Target, DGC domain protein: MPIVLITCSGLSNVGRLTEQVGRQILTRRPGRVEWVRAQAGPKAIADAVAEASCVFVLDGCKDCCGSKKADEAGVKPSIRLMATKLGIVKDSRAEVRYDEIEAIQNATDLL

Starting minibinder: SEERLRRLIRFLRFRPRGAPPLGPEAAELARRVARRLLALRERVAGASPERRREAFEAFLEEVRREAAKIPDAESIYRNLAVVGSIWPHPEPN

Structure prediction before any mutation:
Amino acid sequence: MPIVLITCSGLSNVGRLTEQVGRQILTRRPGRVEWVRAQAGPKAIADAVAEASCVFVLDGCKDCCGSKKADEAGVKPSIRLMATKLGIVKDSRAEVRYDEIEAIQNATDLL
Amino acid sequence: SEERLRRLIRFLRFRPRGAPPLGPEAAELARRVARRLLALRERVAGASPERRREAFEAFLEEVRREAAKIPDAESIYRNLAVVGSIWPHPEPN
């Protein structure tokens, strides 16, 4: 049973951060994780989680774009993580940093 | 495993851009907290989700008190609190 990872599709640094984490996790664990972007829509999310053992939502900030889209799909996440709770500042001018990607990946490895 | 412990330590030591690196006392706290968290996870593995949550909250409070005594260690407590949102998984392991 796969883990489904739902990432925020926002354009700010924290939204782009969640997408880059999704890409990295898929590269590292291609048979264990299915990655779905929030912008794929509620039908795609519902289809992906139909056989999931765990649904992990990664949001960039308190706008909770990934969580809201999961809710529209009728999906309750097993686990949620929000990047700004680690002290990462939402700033549309900032670039995503590798240490930010690594920190979130390390948190997800605790599962 | 040693790799999981290293990743947890790196996570607990994470600070955002612009923050100086942790000093040696805070870095040691991160290592101790990582070991204690993994030991706690083992200790409560067979417990109910409610019991696991209670144990984690008590541990988190202990870490808050320890971090308050060490310069620049508050971020370790904050990062640990984030783990609470992904701990415990509802399925037993």
């Amino acid at each position: 049973m796969p883990i489904v990872l739902i990432t925020c599709s926002g354009l700010s640094n924290v939204g782009r951060l969640t997408e880059q984490v999704g890409r990295q996790i898929l590269t590292r664990r291609p048979g264990r994780v299915e990655w779905v972007r929030a912008q794929a829509g509620p039908k795609a999310i519902a289809d992906a989680v139909a056989e999931a053992s765990c649904v992990f939502v990664l949001d960039g900030c308190k706008d909770c774009c990934g969580s809201k889209k999961a809710d529209e799909a009728g999906v309750k996440p097993s686990i949620r993580l929000m990047a700004t709770k680690l002290g990462i500042v939402k700033d549309s001018r900032a670039e995503v940093r590798y240490d930010e990607i690594e920190a979130i990946q390390n948190a997800t490895d605790l599962l | 495993s040693e790799e999981r412990l290293r990743r947890l330590i790196r996570f607990l030591r994470f600070r955002p851009r612009g923050a100086p690196p942790l000093g040696p006392e805070a870095a040691e706290l991160a290592r101790r907290v990582a070991r204690r968290l993994l030991a706690l996870r083992e200790r409560v593995a067979g417990a109910s989700p409610e019991r696991r949550r209670e144990a984690f909250e008590a541990f988190l409070e202990e870490v808050r008190r320890e971090a308050a005594k060490i310069p620049d260690a508050e971020s370790i407590y904050r990062n640990l609190a984030v783990v609470g949102s992904i701990w415990p998984h509802p399925e037993p392991n």

All structures and outcomes here are computed predictions of the interface, and none has been checked by experiment.

## Design 1: Arg7Phe, Arg41Gln, Ser85Arg

With Arg7Phe in helix 1, Arg41Gln in helix 2 and Ser85Arg in helix 4, the binder scores far below the starting design, which is the initial reference. In the reference, Arg7 forms a salt bridge with target Asp109, Arg41 hydrogen-bonds to the target backbone at Leu110 and Leu111, and Ser85 does so at Arg80. The variant cannot be placed reliably on the target, and the loss cannot be assigned to any one substitution.

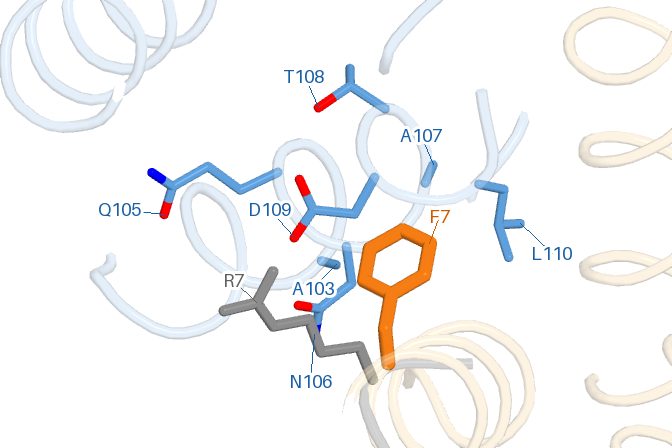
Arg7Phe, with the variant laid onto the reference pose, showing the old side chain in gray, the new one in orange and target residues, including Asn106, Asp109 and Leu110, in blue. The close-ups each come from a single predicted structure, whose polar contacts are dashed; the text follows the consensus of the predictions, so the two can differ.

## Design 2: Ile86Lys

Ile86Lys, in helix 4, has an essentially neutral predicted effect and is not kept. The isoleucine rests against target Ile79 and Leu111. Lysine retains both contacts, probably through its aliphatic stem, and adds a hydrogen bond to the backbone of target Thr108. Other contacts rearrange, with binder Arg78 reaching target Lys85 and binder Val83 leaving target Leu110, so gains and losses may cancel.

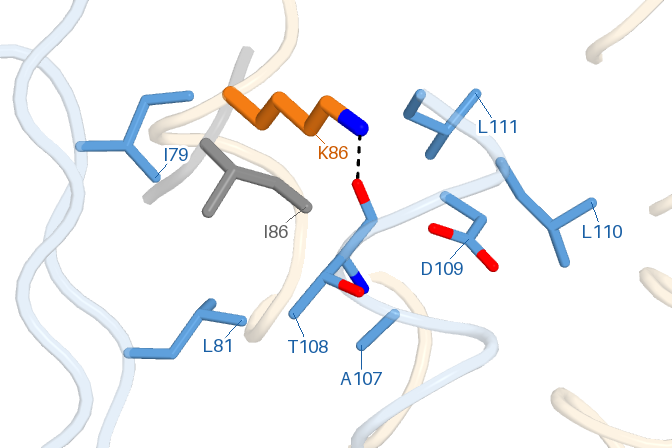
Ile86Lys among target residues including Ile79, Thr108 and Leu111.

## Design 3: Arg7Tyr

Arg7Tyr makes a poorer predicted binder than the reference. The helix 1 arginine lies against target Asn106 and pairs with Asp109, although it also sits near the like charge of target Arg28. The tyrosine variant has no dependable binding geometry, so its contacts are unknown. One possibility is that a rigid aromatic ring fits this polar patch badly.

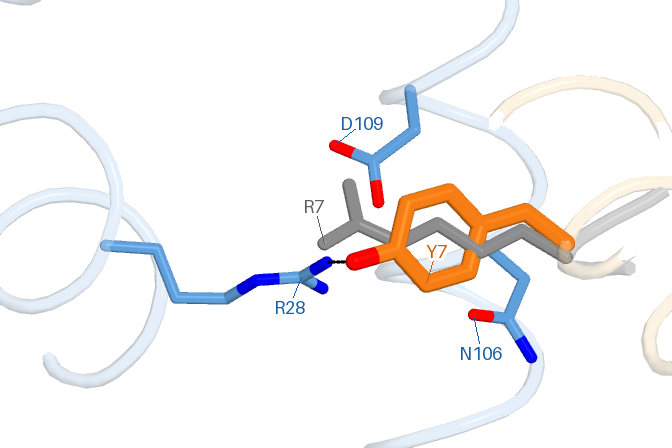
Arg7Tyr with target Arg28, Asn106 and Asp109.

## Design 4: Phe11Leu, Phe14Leu, Ile86Arg

The modelled interface deteriorates when Phe11Leu, Phe14Leu and Ile86Arg are combined. In the reference, Phe11 in helix 1 and Phe14 in the following loop converge on target Leu86. The variant docks differently: both leucines meet target Thr27, Leu14 also meets target Leu26, and binder Arg86 lies against the similarly charged target Arg28. Removing both rings may unseat the binder, but the three effects are not separated.

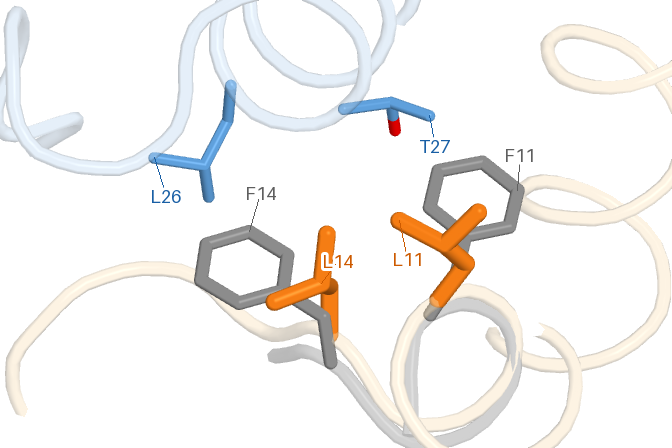
Phe14Leu and Phe11Leu near target Leu26 and Thr27, with the old binder laid onto the new pose.

## Design 5: Phe14Leu

Alone, Phe14Leu has a strongly negative predicted effect. The phenylalanine reaches from its loop across target Leu86, Ile88, Asp99, Glu100 and Ala103, whereas the leucine variant yields no trustworthy arrangement of the complex. Since leucine is also nonpolar, this patch appears to need the breadth and flat shape of the ring as well as its hydrophobicity.

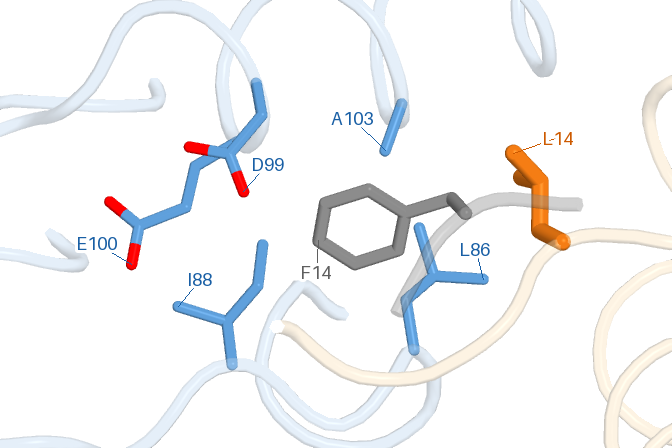
Phe14Leu with target Leu86, Ile88, Asp99, Glu100 and Ala103.

## Design 6: Trp87Phe

The design carrying Trp87Phe, in helix 4, scores above the reference and replaces it. Neither side chain makes a persistent contact with the target, so direct contacts do not explain the gain. The smaller ring might adjust how helix 4 sits within the binder and presents its neighboring residues.

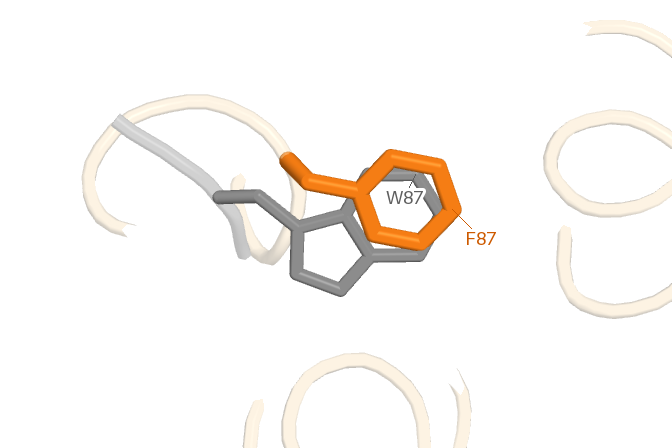
Trp87Phe, with no target residue near enough to be drawn.

## Design 7: Phe11Met, Phe14Trp, Arg15Lys

Together, Phe11Met, Phe14Trp and Arg15Lys give a much poorer predicted binder than the new reference. Met11 keeps target Leu86 but exchanges Ala103 and Ala107 for Asn106, which binder Arg7 no longer lies against. Trp14 covers much the same patch as phenylalanine and hydrogen-bonds to the backbone of target Asp99, while loop position 15 loses a marginal contact with that residue. Poorer coverage of the two alanines is a plausible cause, although no substitution is isolated.

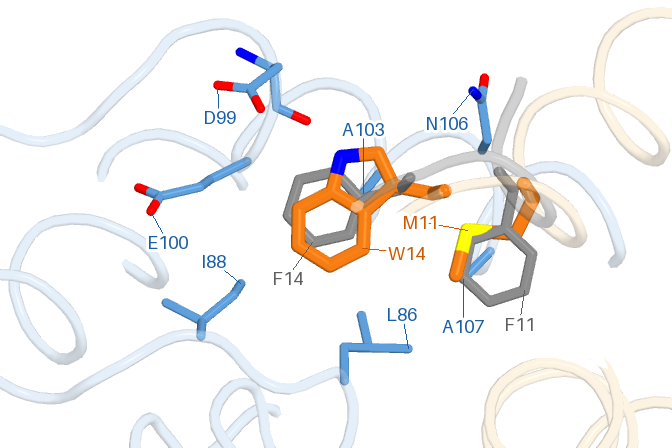
Phe14Trp and Phe11Met against target residues including Leu86, Asp99, Ala103 and Ala107.

## Design 8: Glu91Lys

Glu91Lys leaves the modelled interface about as good as before, and the reference stands. The glutamate, in the binder's C-terminal loop, only grazes target Leu111, and the lysine has no lasting target contact. Tolerance of a full charge reversal suggests that this peripheral side chain contributes little.

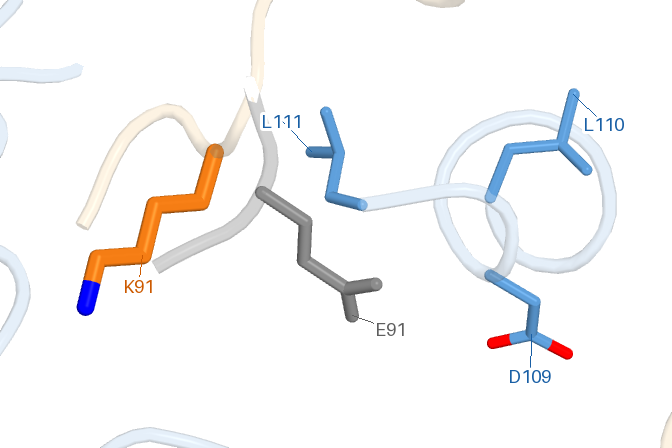
Glu91Lys near target Asp109, Leu110 and Leu111.

## Design 9: Arg4Ala, Arg10Trp, Arg78Tyr

The predicted effect of Arg4Ala and Arg10Trp in helix 1, with Arg78Tyr in helix 4, is large and negative. Position 4 loses a faint contact with target Asp109. Trp10 spreads over target Asp99, Glu102 and Ala103 but gives up the arginine's salt bridge to Glu102. Tyr78 loses a hydrogen bond to the backbone of target Leu86. A bulky, uncharged ring may suit the acidic patch poorly, though the other substitutions could share responsibility.

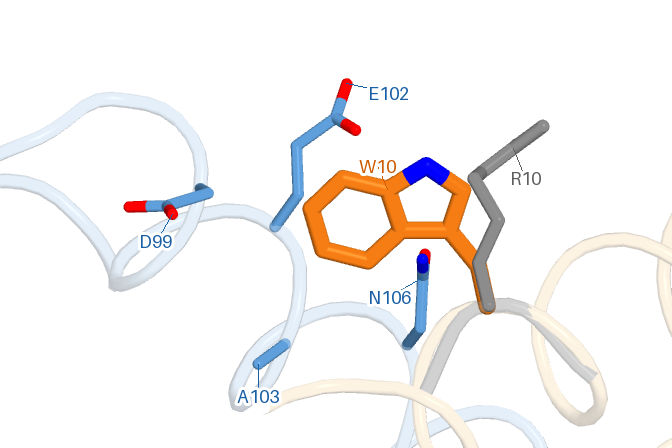
Arg10Trp with target Asp99, Glu102, Ala103 and Asn106.

## Design 10: Phe11Ile

Phe11Ile scores far below the reference. The phenylalanine lies over target Leu86, Ala103 and Ala107, where the short alanine side chains leave room for a ring. With isoleucine, the binder's placement becomes uncertain. The shorter, β-branched side chain probably cannot fill the same space from helix 1.

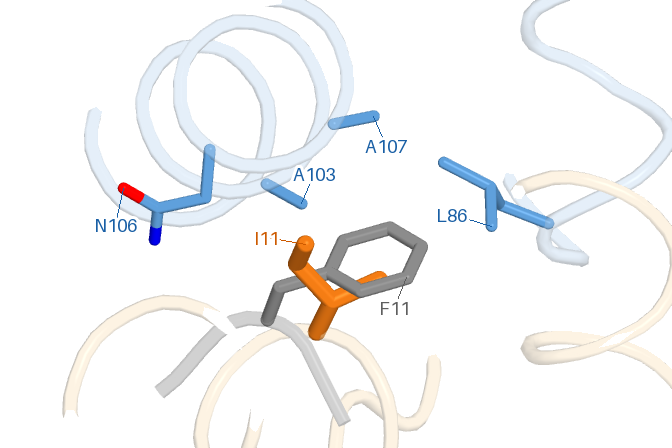
Phe11Ile with target Leu86, Ala103, Asn106 and Ala107.

## Design 11: Leu37Phe

With Leu37Phe in helix 2, the modelled interface deteriorates. Leucine only brushes target Leu110, and phenylalanine makes fuller contact with it, so the contacts alone do not account for the result. The ring may crowd the binder's own helices.

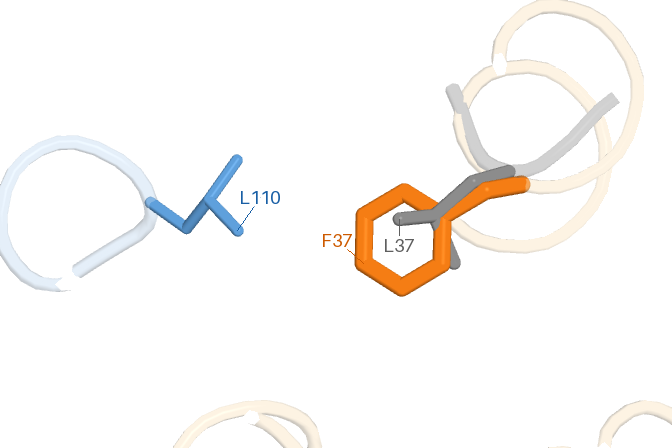
Leu37Phe beside target Leu110.

## Design 12: Arg78Tyr

Arg78Tyr by itself scores about level with the reference and is not carried forward. The arginine touches target Leu86 and hydrogen-bonds to its backbone, while the tyrosine makes no stable target contact, so these interactions seem dispensable. The large loss in design 9 therefore more likely arises from Arg4Ala, Arg10Trp or the substitutions acting together.

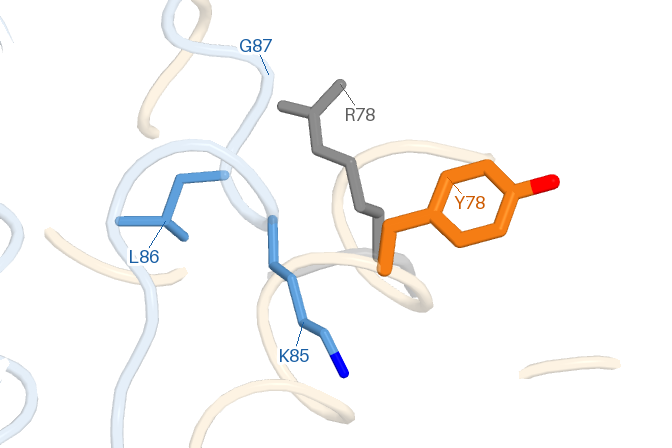
Arg78Tyr near target Lys85, Leu86 and Gly87.

## Design 13: Arg7Ala

Arg7Ala produces a better predicted binder, which becomes the reference. Alanine gives up the salt bridge but still touches target Asn106 and Asp109. Meanwhile, binder Arg4 gains a hydrogen bond to the backbone of target Asp109, and binder Phe11 and Arg41 settle against target Asn106 and Leu110, respectively. A small side chain may let helix 1 seat more closely, which would also fit the losses in the designs with tyrosine or phenylalanine here.

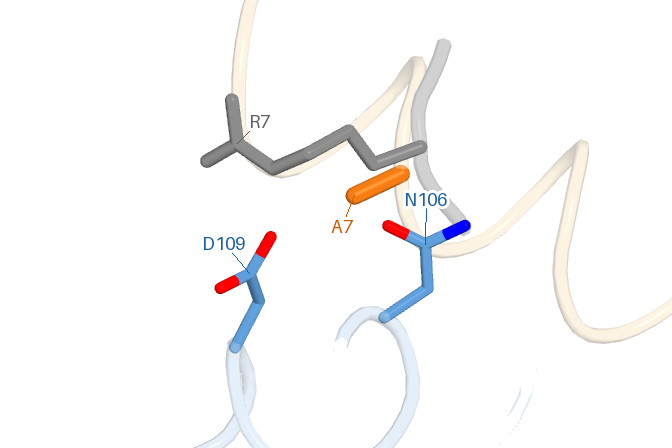
Arg7Ala with target Asn106 and Asp109.

## Design 14: Phe14Tyr

The predicted effect of Phe14Tyr is negative. Both rings contact target Leu86, Ile88, Asp99, Glu100 and Ala103, so no lost partner explains the difference. The added hydroxyl may be costly to bury, or may nudge the ring out of its preferred position.

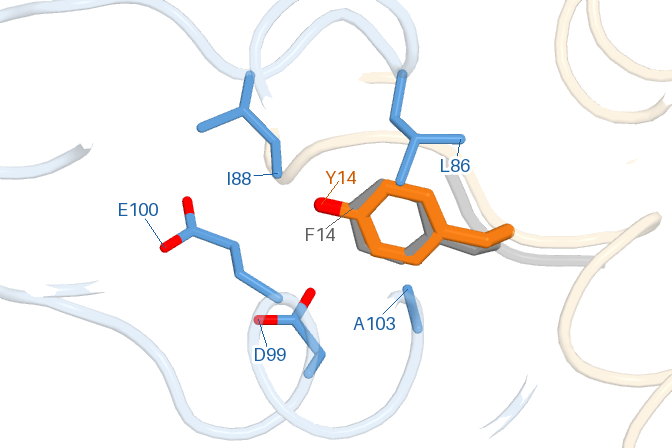
Phe14Tyr against target Leu86, Ile88, Asp99, Glu100 and Ala103.

## Design 15: Ser85Thr

Ser85Thr, in helix 4, scores below the reference. Threonine preserves the hydrogen bond to the backbone of target Arg80 but loses the serine's contact with target Ile79, and binder Val83 parts from target Ala107. The extra methyl group may hinder the close approach of the helix to this target strand.

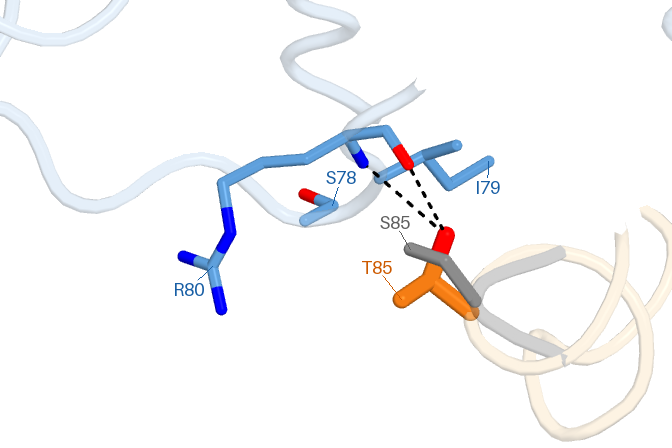
Ser85Thr beside target Ser78, Ile79 and Arg80.

## Design 16: Val82Ala

The modelled interface deteriorates sharply with Val82Ala. The helix 4 valine contacts target Lys85 and Leu86, whereas alanine reaches only Lys85. The binder shifts: its Ser85 loses the hydrogen bond to target Arg80, and its Arg41 and Val83 no longer rest against target Leu110 and Ala107, respectively. The valine's nonpolar bulk thus appears to hold the wider interface in register.

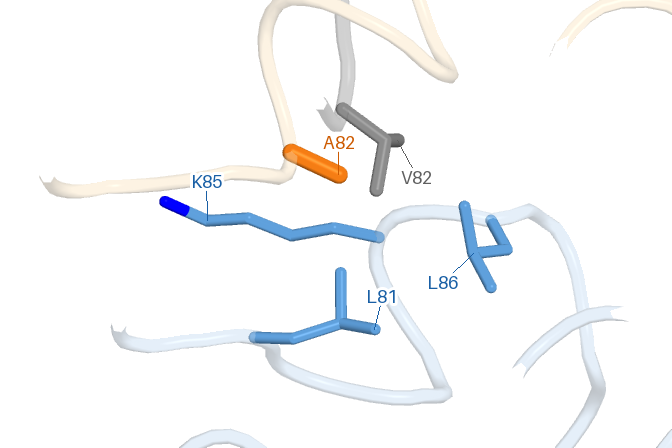
Val82Ala with target Leu81, Lys85 and Leu86.

## Design 17: His89Tyr

His89Tyr, in the C-terminal loop, yields a poorer predicted binder. Histidine sits against target Cys54, Ser78 and Ile79. Tyrosine keeps the latter two and hydrogen-bonds to the Ser78 backbone, but loses Cys54, while binder Glu91 gains contact with target Leu111. The new interactions apparently do not make up for the fit of the smaller ring.

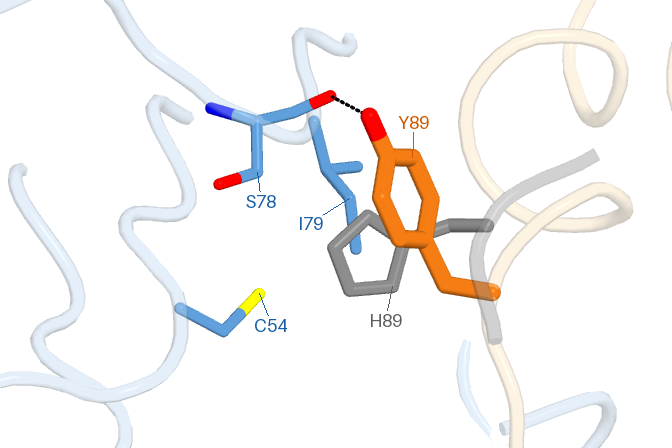
His89Tyr with target Cys54, Ser78 and Ile79.

## Design 18: Arg4Leu, Arg10Ser, Glu42Arg

Arg4Leu and Arg10Ser in helix 1, with Glu42Arg in helix 2, have a positive predicted effect, and all three are kept. Leu4 rests against target Asp109 in place of the arginine's hydrogen bond to its backbone. Ser10 hydrogen-bonds to target Asn106, which Arg10 only skims in the reference, and binder Phe11 loses its contact there. Position 42 has no consistent target contact in either form. The new hydrogen bond may help, but no single substitution can be credited.

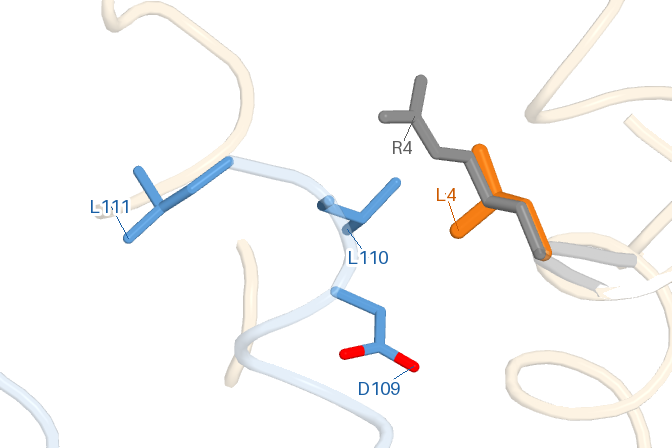
Arg4Leu near target Asp109, Leu110 and Leu111.

## Final design

Design 18 is the best overall, carrying Arg4Leu, Arg7Ala, Arg10Ser, Glu42Arg and Trp87Phe. It scores far above the starting design, and its interface is predicted with confidence.

Final sequence: SEELLRALISFLRFRPRGAPPLGPEAAELARRVARRLLALRRRVAGASPERRREAFEAFLEEVRREAAKIPDAESIYRNLAVVGSIFPHPEPN

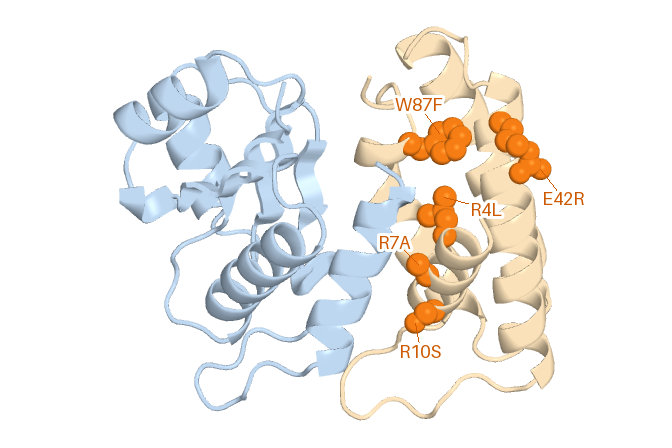
The whole final complex, with the target in pale blue, the binder in pale orange and side chains that differ from the start as orange spheres.

## What the predictions favor

The predictions favor a nonpolar cluster around target Leu86, formed by binder Phe11, Phe14 and Val82. Phenylalanine is preferred at both aromatic positions: an aliphatic replacement at either is very costly, and even tyrosine at 14 is unfavorable. Position 82 needs more bulk than alanine offers. A second nonpolar group, binder Leu8, Leu37, Val83 and Ile86, surrounds target Leu110; lysine is tolerated at 86, but phenylalanine is disfavored at 37.

Around these groups, binder Arg41 and Ser85 hydrogen-bond to the target backbone at Leu110 and Arg80, and binder His89 meets target Cys54 and Ile79. Serine is preferred to threonine at 85, and histidine to tyrosine at 89. Facing target Asn106 and Asp109, position 7 fares best as alanine, even at the expense of a salt bridge. Binder Leu4, Ser10 and Arg42 are supported only as a set, and Phe87 helps without steady target contact.

The changes to avoid, on these predictions, are shrinking the central nonpolar side chains, placing an aromatic ring at position 7, and enlarging the residues at 37, 85 or 89. An added contact or hydrogen bond does not by itself make a better predicted binder.